User: The target is a bacterial DUF1016 N-terminal domain-containing protein.

Target sequence: MKKDDITALYTPDFIQEIKRIVTNARQKAYAAINSAMVEAYWQMGKRIVEQEQQGKDRADYGSQLLKSLSKELTAEFGKGFPVNSLYYFRQFYLAFPEKLPTAWGILTCHITSVC

Starting nanobody, numbered sequentially: QVQLVESGGGLVQSGDSLRLSCTASGRSIIGYLTGWYRQAPGKRRELVADIFIFDMTHYADSVKGRFTISRDNTKDTVYLQMNSLKPEDTAVYYCNADAPFLGEEYWGKGTQVTVSS

Predicted starting complex, target first:
Amino acid sequence: MKKDDITALYTPDFIQEIKRIVTNARQKAYAAINSAMVEAYWQMGKRIVEQEQQGKDRADYGSQLLKSLSKELTAEFGKGFPVNSLYYFRQFYLAFPEKLPTAWGILTCHITSVC
Amino acid sequence: QVQLVESGGGLVQSGDSLRLSCTASGRSIIGYLTGWYRQAPGKRRELVADIFIFDMTHYADSVKGRFTISRDNTKDTVYLQMNSLKPEDTAVYYCNADAPFLGEEYWGKGTQVTVSS
Repeated sequence: MKKDDITALYTPDFIQEIKRIVTNARQKAYAAINSAMVEAYWQMGKRIVEQEQQGKDRADYGSQLLKSLSKELTAEFGKGFPVNSLYYFRQFYLAFPEKLPTAWGILTCHITSVC
Repeated sequence: QVQLVESGGGLVQSGDSLRLSCTASGRSIIGYLTGWYRQAPGKRRELVADIFIFDMTHYADSVKGRFTISRDNTKDTVYLQMNSLKPEDTAVYYCNADAPFLGEEYWGKGTQVTVSS
């Protein structure tokens, strides 16, 4: 860079400050996305379990429910909702049936690896 | 953008062990459903194992008891420990990371595992 032809537009400190602002903003945005995903996992799990309770007297209802739900979600939202994922959402809710655990430091630690 | 890079594949003999690694770069994939798929020549890609939040795991019946999936979130890395390998485990192994609520899914390029009898 020819500093003699153009007075330096800024110091290295300025560039580092701007880069830090961008990095901090990206980290905050990503943390918010992760929190929203975890809440969705829990809420879907809750509704799946509630629905299973309504059909518990029928043989194979739970497995048929997840297969049918996976087909419906795939038809509308595309891939990403295989039966295995729906089963994980169910298991997540069953692990924390009283309330969404986003207020728990343990959940944040496990999701973000920030302890 | 996220890039997934697999490593640890190779040629081994029946009964040997291998450890595959998949490292994410770009953005963190913490919170994604991540896992391993494999595809043998002429066959469909099949799930081998995946891992979810709180280290919830799932395995294909054909690998239960022999393979173990694990994760190190500080390195953005997912591992597949493959013990008691059999010739039928021969395949290209692919890492996958999926966040359906974001419409994001990523695949690695794969690593070859060959198990000779």

All structures and binding changes here are computed predictions, not experimental observations.

In CDR1, Y32 only grazes target M37. Is Y32W likely to gain or lose affinity?

Advisor: Likely to gain a great deal, making it the parent sequence. W32 packs against M37 and hydrogen-bonds to target N34, as does the binder's S28 backbone. The larger ring probably seats CDR1 more snugly.

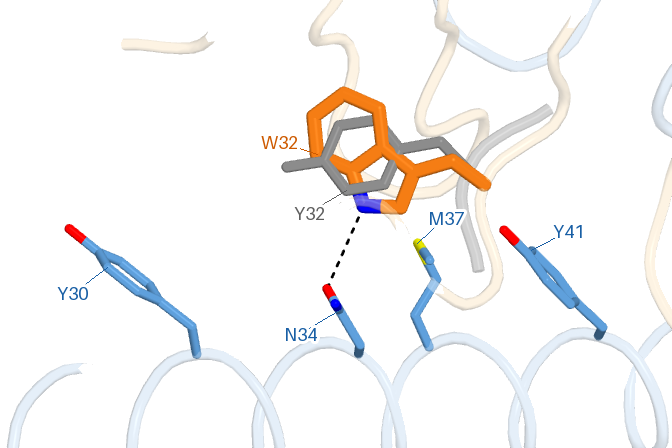
Y32W near target N34 and M37, with the old side chain gray, the new one orange and target residues blue. These views use one predicted model apiece and draw its polar contacts as dashes; the description keeps to bonds found in a majority of the models.

User: In CDR2, F54 contacts target F92, F96, I106 and L107. Would F54N be preferred over the parent sequence?

Advisor: No, neither is predicted to bind better. N54 keeps only F96, while binder I53 reaches target V38. The ring appears dispensable.

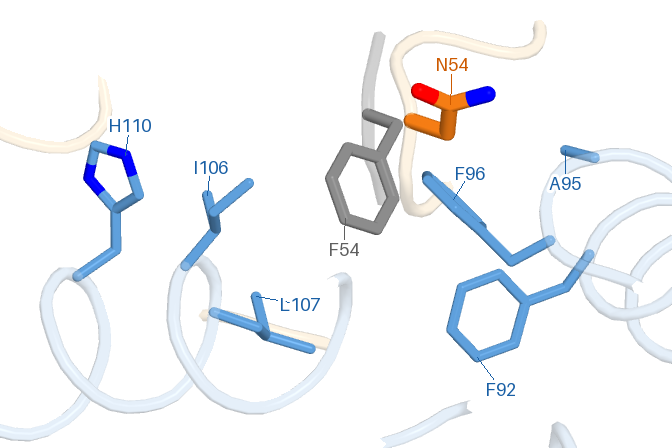
F54N near target F92 and F96.

User: M56 lies against target Y88, Q91 and F92. Is it correct that M56I outperforms the parent sequence?

Advisor: No, it is predicted to underperform. I56 retains Y88 and Q91 but loses F92, probably because the shorter, branched side chain lacks methionine's reach.

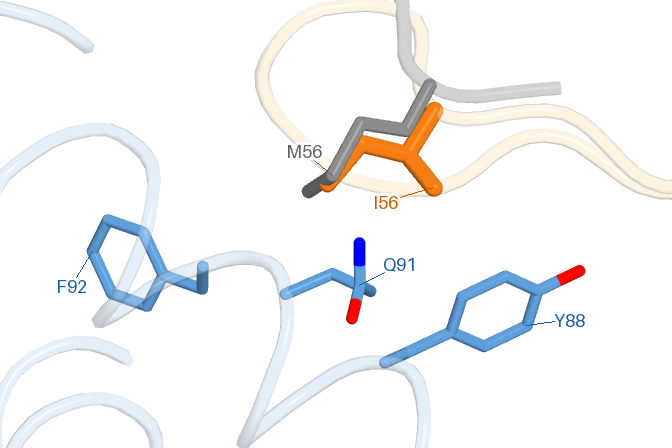
M56I near target Y88, Q91 and F92.

User: I30 touches target I111, W32 touches M37, and both hydrogen-bond to N34. Assess the likely affinity of I30S+W32L.

Advisor: Affinity probably holds. Both hydrogen bonds go and S30 makes only glancing contact, but L32 still packs against M37. A new hydrogen bond from binder R27 to target N34 may compensate.

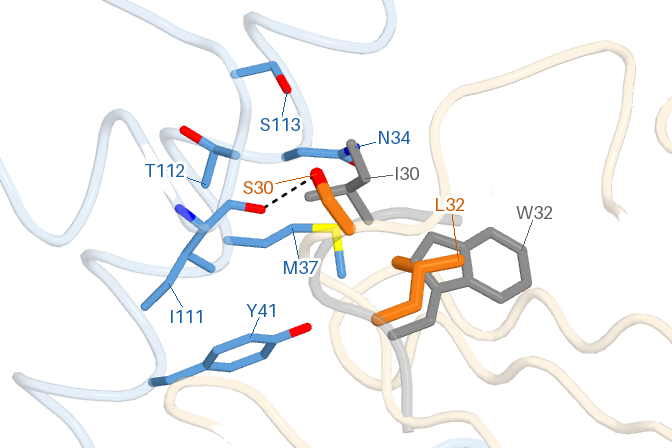
I30S+W32L near target N34, M37 and I111.

User: Binder L33 rests on target Y88, and F54 on the hydrophobic patch around F92. Would L33M+F54Y be preferred?

Advisor: No, predicted binding is about equal. M33 adds target S85, and Y54 trades L107 for C109 and C115. These extra contacts bring no apparent benefit.

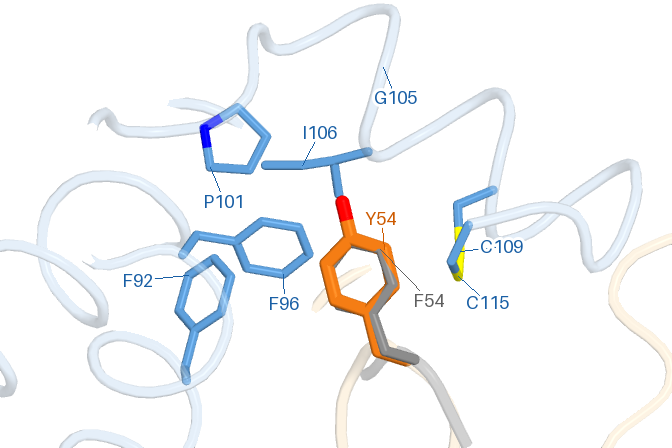
F54Y near target F92, F96, C109 and C115.

User: F54 occupies that patch, while F101 in CDR3 contacts target M37, A40, M44 and F81. Does F54L+F101L outperform the parent sequence?

Advisor: Yes, in the prediction, and it becomes the parent sequence. L54 touches target F92, F96 and I111, while L101 touches M37, Y41 and F81. Leucine may fit more easily while staying hydrophobic, though this design cannot separate the two mutations.

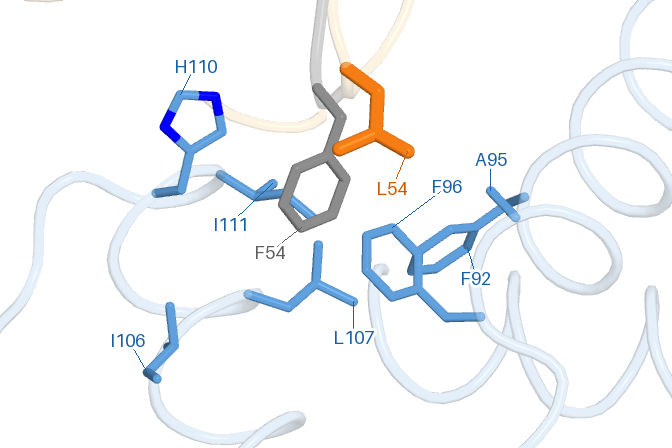
F54L near target F92, F96 and I111.

User: R27 leans on target Y30, and L54 on F92, F96 and I111. Is R27K+L54Y likely to gain or lose affinity?

Advisor: Likely to lose a lot. K27 has no lasting contact, Y54 meets target F92 and P101, and the nanobody shifts, breaking the hydrogen bonds from S28, I30 and W32 to target N34. Y54 was tolerated earlier, so K27 or the changed surroundings may be responsible.

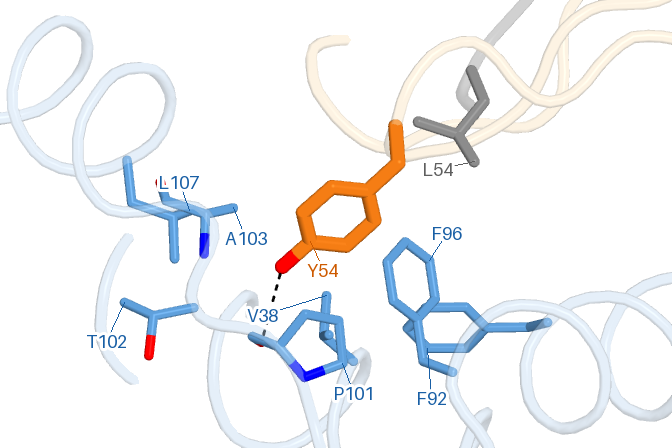
L54Y near target F92, F96 and P101.

User: T57 just brushes target Y88. Would T57Y be preferred?

Advisor: No, the two are predicted to bind alike. Y57 hardly reaches Y88 either, suggesting a peripheral position. A new backbone hydrogen bond between binder L101 and target G80 makes no evident difference.

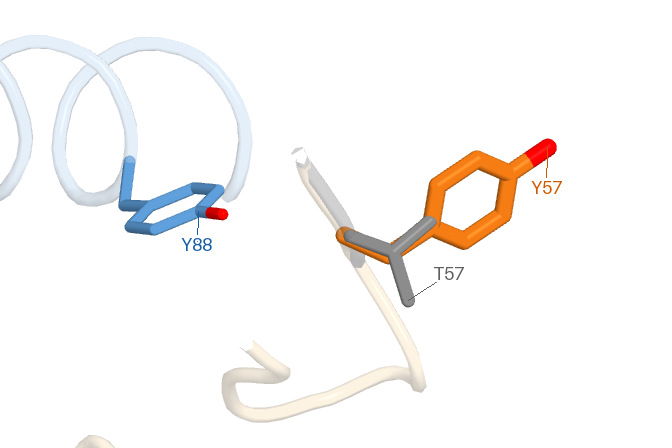
T57Y near target Y88.

User: F52 sits against target Y41, Y88 and F89. Is it correct that F52A outperforms the parent sequence?

Advisor: No, predicted binding is weaker. A52 keeps only Y88, presumably because a methyl group cannot fill the space among three aromatic rings.

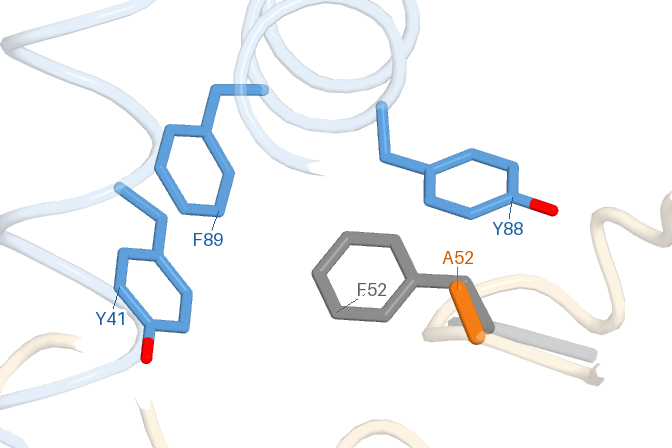
F52A near target Y41, Y88 and F89.

User: In CDR3, D98 skims target G80, and L102 packs against target I33 and M37. Assess D98S+L102E.

Advisor: Likely to lose affinity. S98 stays marginal, E102 finds no stable partner, and the binder moves, losing CDR1 backbone hydrogen bonds to target N34. A charge probably suits the hydrophobic I33 and M37 surface poorly, though both mutations could contribute.

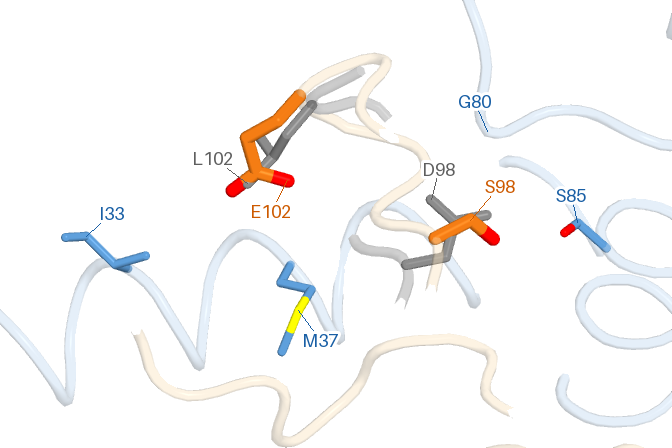
D98S+L102E near target I33, M37 and G80.

User: D50 touches and hydrogen-bonds to target Y88, while L102 covers target I33 and M37. Would D50L+L102G be preferred?

Advisor: No, the parent sequence is predicted to bind far better. The variant has no reliable docking position, so its contacts are unknown. Leucine cannot make aspartate's side-chain hydrogen bond, and glycine offers no side chain to pack, so either could be responsible.

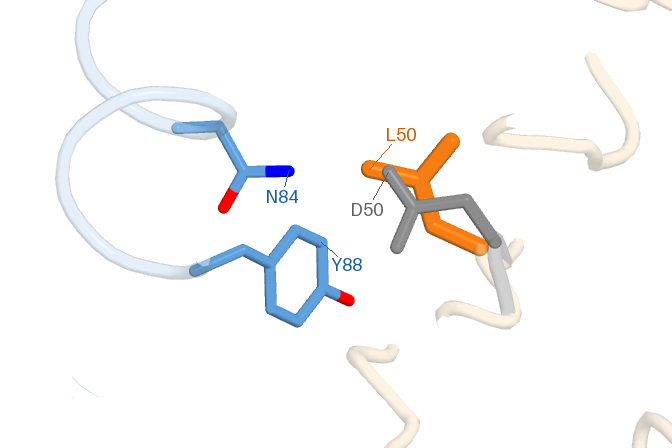
D50L near target N84 and Y88, with the variant laid onto the earlier design's pose.

User: L33 contacts target Y88, and P100 lightly touches target Y41 and G80. Does L33I+P100A outperform the parent sequence?

Advisor: Yes, it is predicted to, and both mutations carry forward. Binder I33 keeps Y88, A100 settles against G80 and F81, and binder I30 gains target I111, though L54 loses F92. Removing proline's constraint may let CDR3 lie closer, but neither mutation is tested alone.

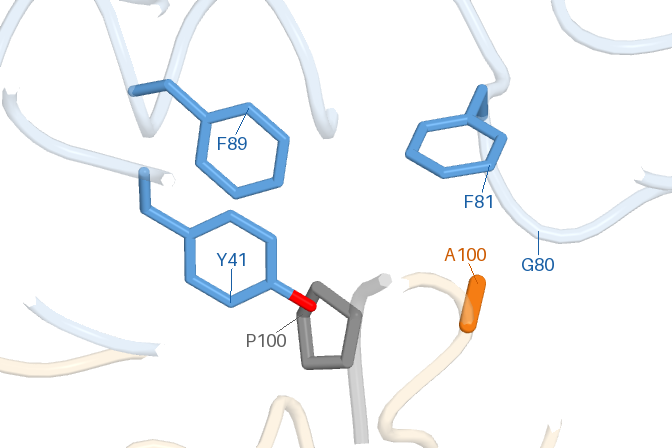
P100A near target Y41, G80 and F81.

User: L101 packs against target M37 and Y41. Is L101Y likely to gain or lose affinity?

Advisor: Likely to lose heavily. Y101 adds target A36 and A40 and hydrogen-bonds to the M37 backbone, but binder S28 and I30 lose their hydrogen bonds to N34. Accommodating the bulky ring may disturb CDR1's grip.

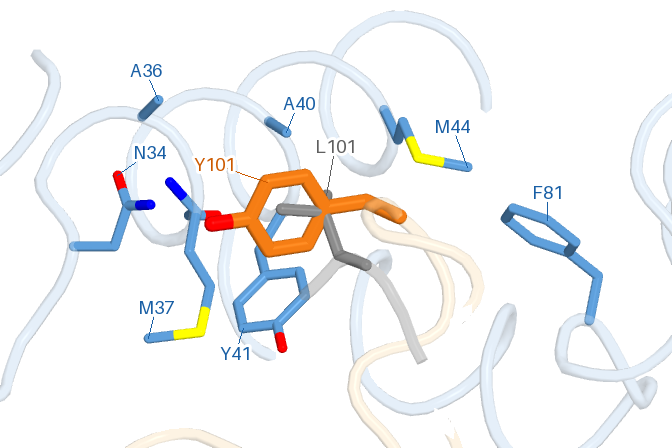
L101Y near target M37, A40 and Y41.

User: G31 grazes target M37, V38 and Y41, and A99 rests on M37. Would G31S+A99E be preferred?

Advisor: No, predicted binding is far weaker. S31 hydrogen-bonds to target N34 and E99 to Y41, but the backbones of binder S28 and I30 release N34. One or both positions may have little room to grow.

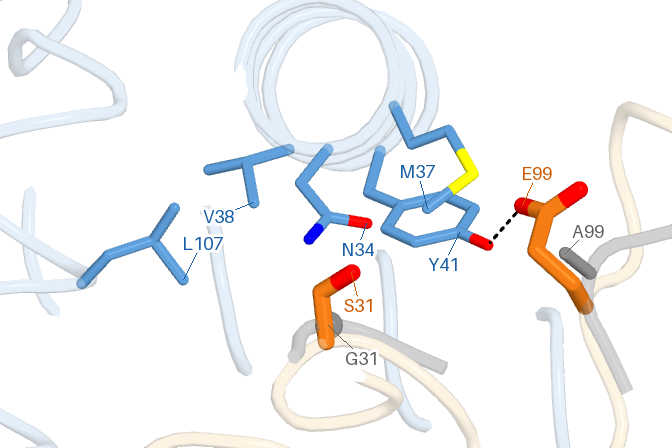
G31S+A99E near target N34, M37 and Y41.

User: Returning to L101, against target M37 and Y41, is it correct that L101F outperforms the parent sequence?

Advisor: No, it is predicted to underperform. F101 adds target A40 and a hydrogen bond to Y41 involving the backbone, while binder I30 loses target W104. With both aromatics faring worse, leucine seems the better size and probably helped in F54L+F101L.

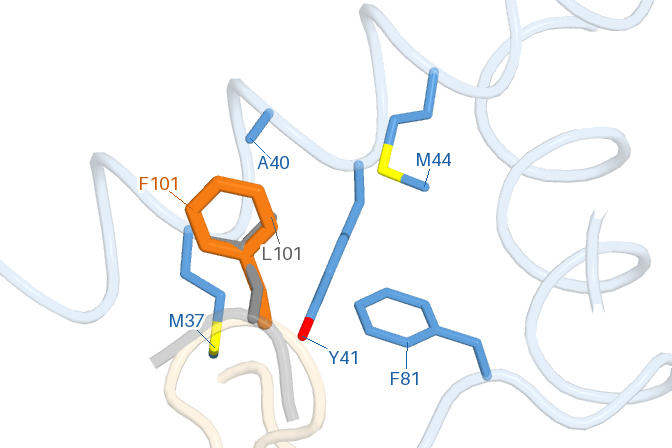
L101F near target M37, A40 and Y41.

User: I53 contacts target F92 and I111, while D98 scarcely meets G80. Assess I53L+D98S.

Advisor: Affinity probably holds. L53 keeps F92 and exchanges I111 for V38, while S98 makes no lasting contact. The tolerance of D98S here points to L102E as the likelier cause of the earlier loss.

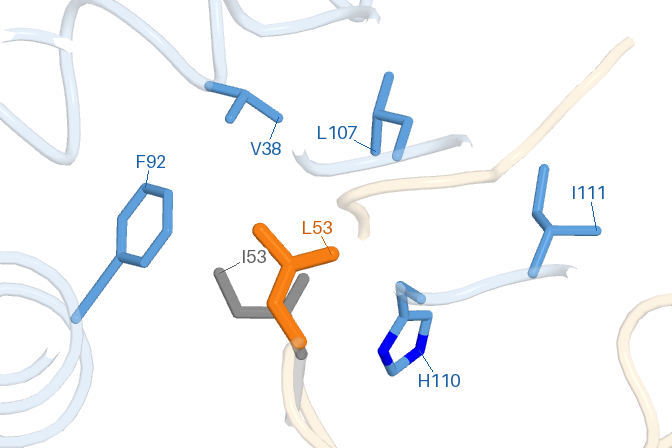
I53L near target V38, F92 and I111.

User: I30 packs against target W104, I111 and T112, with a backbone hydrogen bond to N34, and G31 skims M37, V38 and Y41. Would I30Y+G31R be preferred?

Advisor: No, the parent sequence is predicted to bind much better. Y30 hydrogen-bonds to target I111, T112 and S113, and R31 to N34 and Y41. However, the binder shifts, and S28, Y30 and W32 no longer bond to N34. The added bulk probably displaces CDR1.

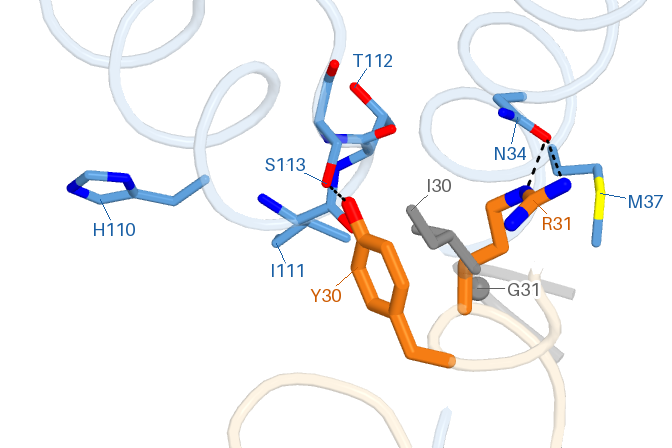
I30Y+G31R near target N34, I111, T112 and S113, with the old binder laid onto the new pose.

User: Which design is best overall, and what does this target want?

Advisor: The best carries Y32W+L33I+F54L+P100A+F101L. It is predicted to bind far better than the start, with moderate confidence in the interface.

Final sequence: QVQLVESGGGLVQSGDSLRLSCTASGRSIIGWITGWYRQAPGKRRELVADIFILDMTHYADSVKGRFTISRDNTKDTVYLQMNSLKPEDTAVYYCNADAALLGEEYWGKGTQVTVSS

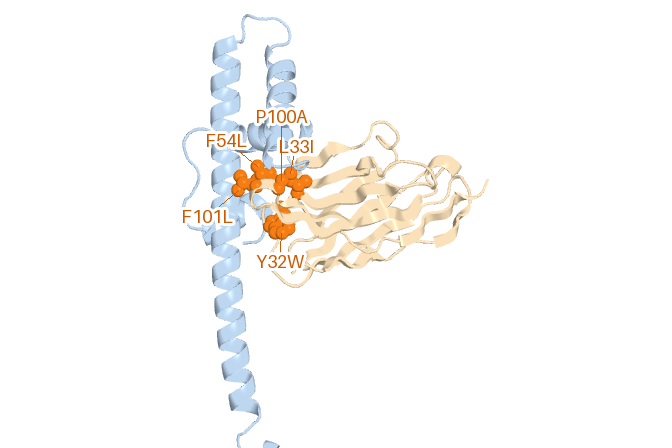
The final complex, with the target pale blue, the binder pale orange and side chains that differ from the start as orange spheres.

The predictions favor a CDR1 that hydrogen-bonds to target N34, notably through the S28 backbone, with W32 against target M37. In CDR2, they favor aromatic F52 among target Y41, Y88 and F89, long M56 reaching F92, and probably polar D50 beside Y88. In CDR3, they favor leucines at 101 and 102 over target I33, M37 and Y41, with A100 accompanying binder I33. Binder positions 53, 57 and 98 tolerate the changes tried, while 54 appears to depend on context.

They argue against rings at 101 and, less certainly because the mutations came in pairs, against charge or glycine at 102 and enlarging G31 or A99. New contacts repeatedly fail to pay off when CDR1's established hold on target N34 is lost.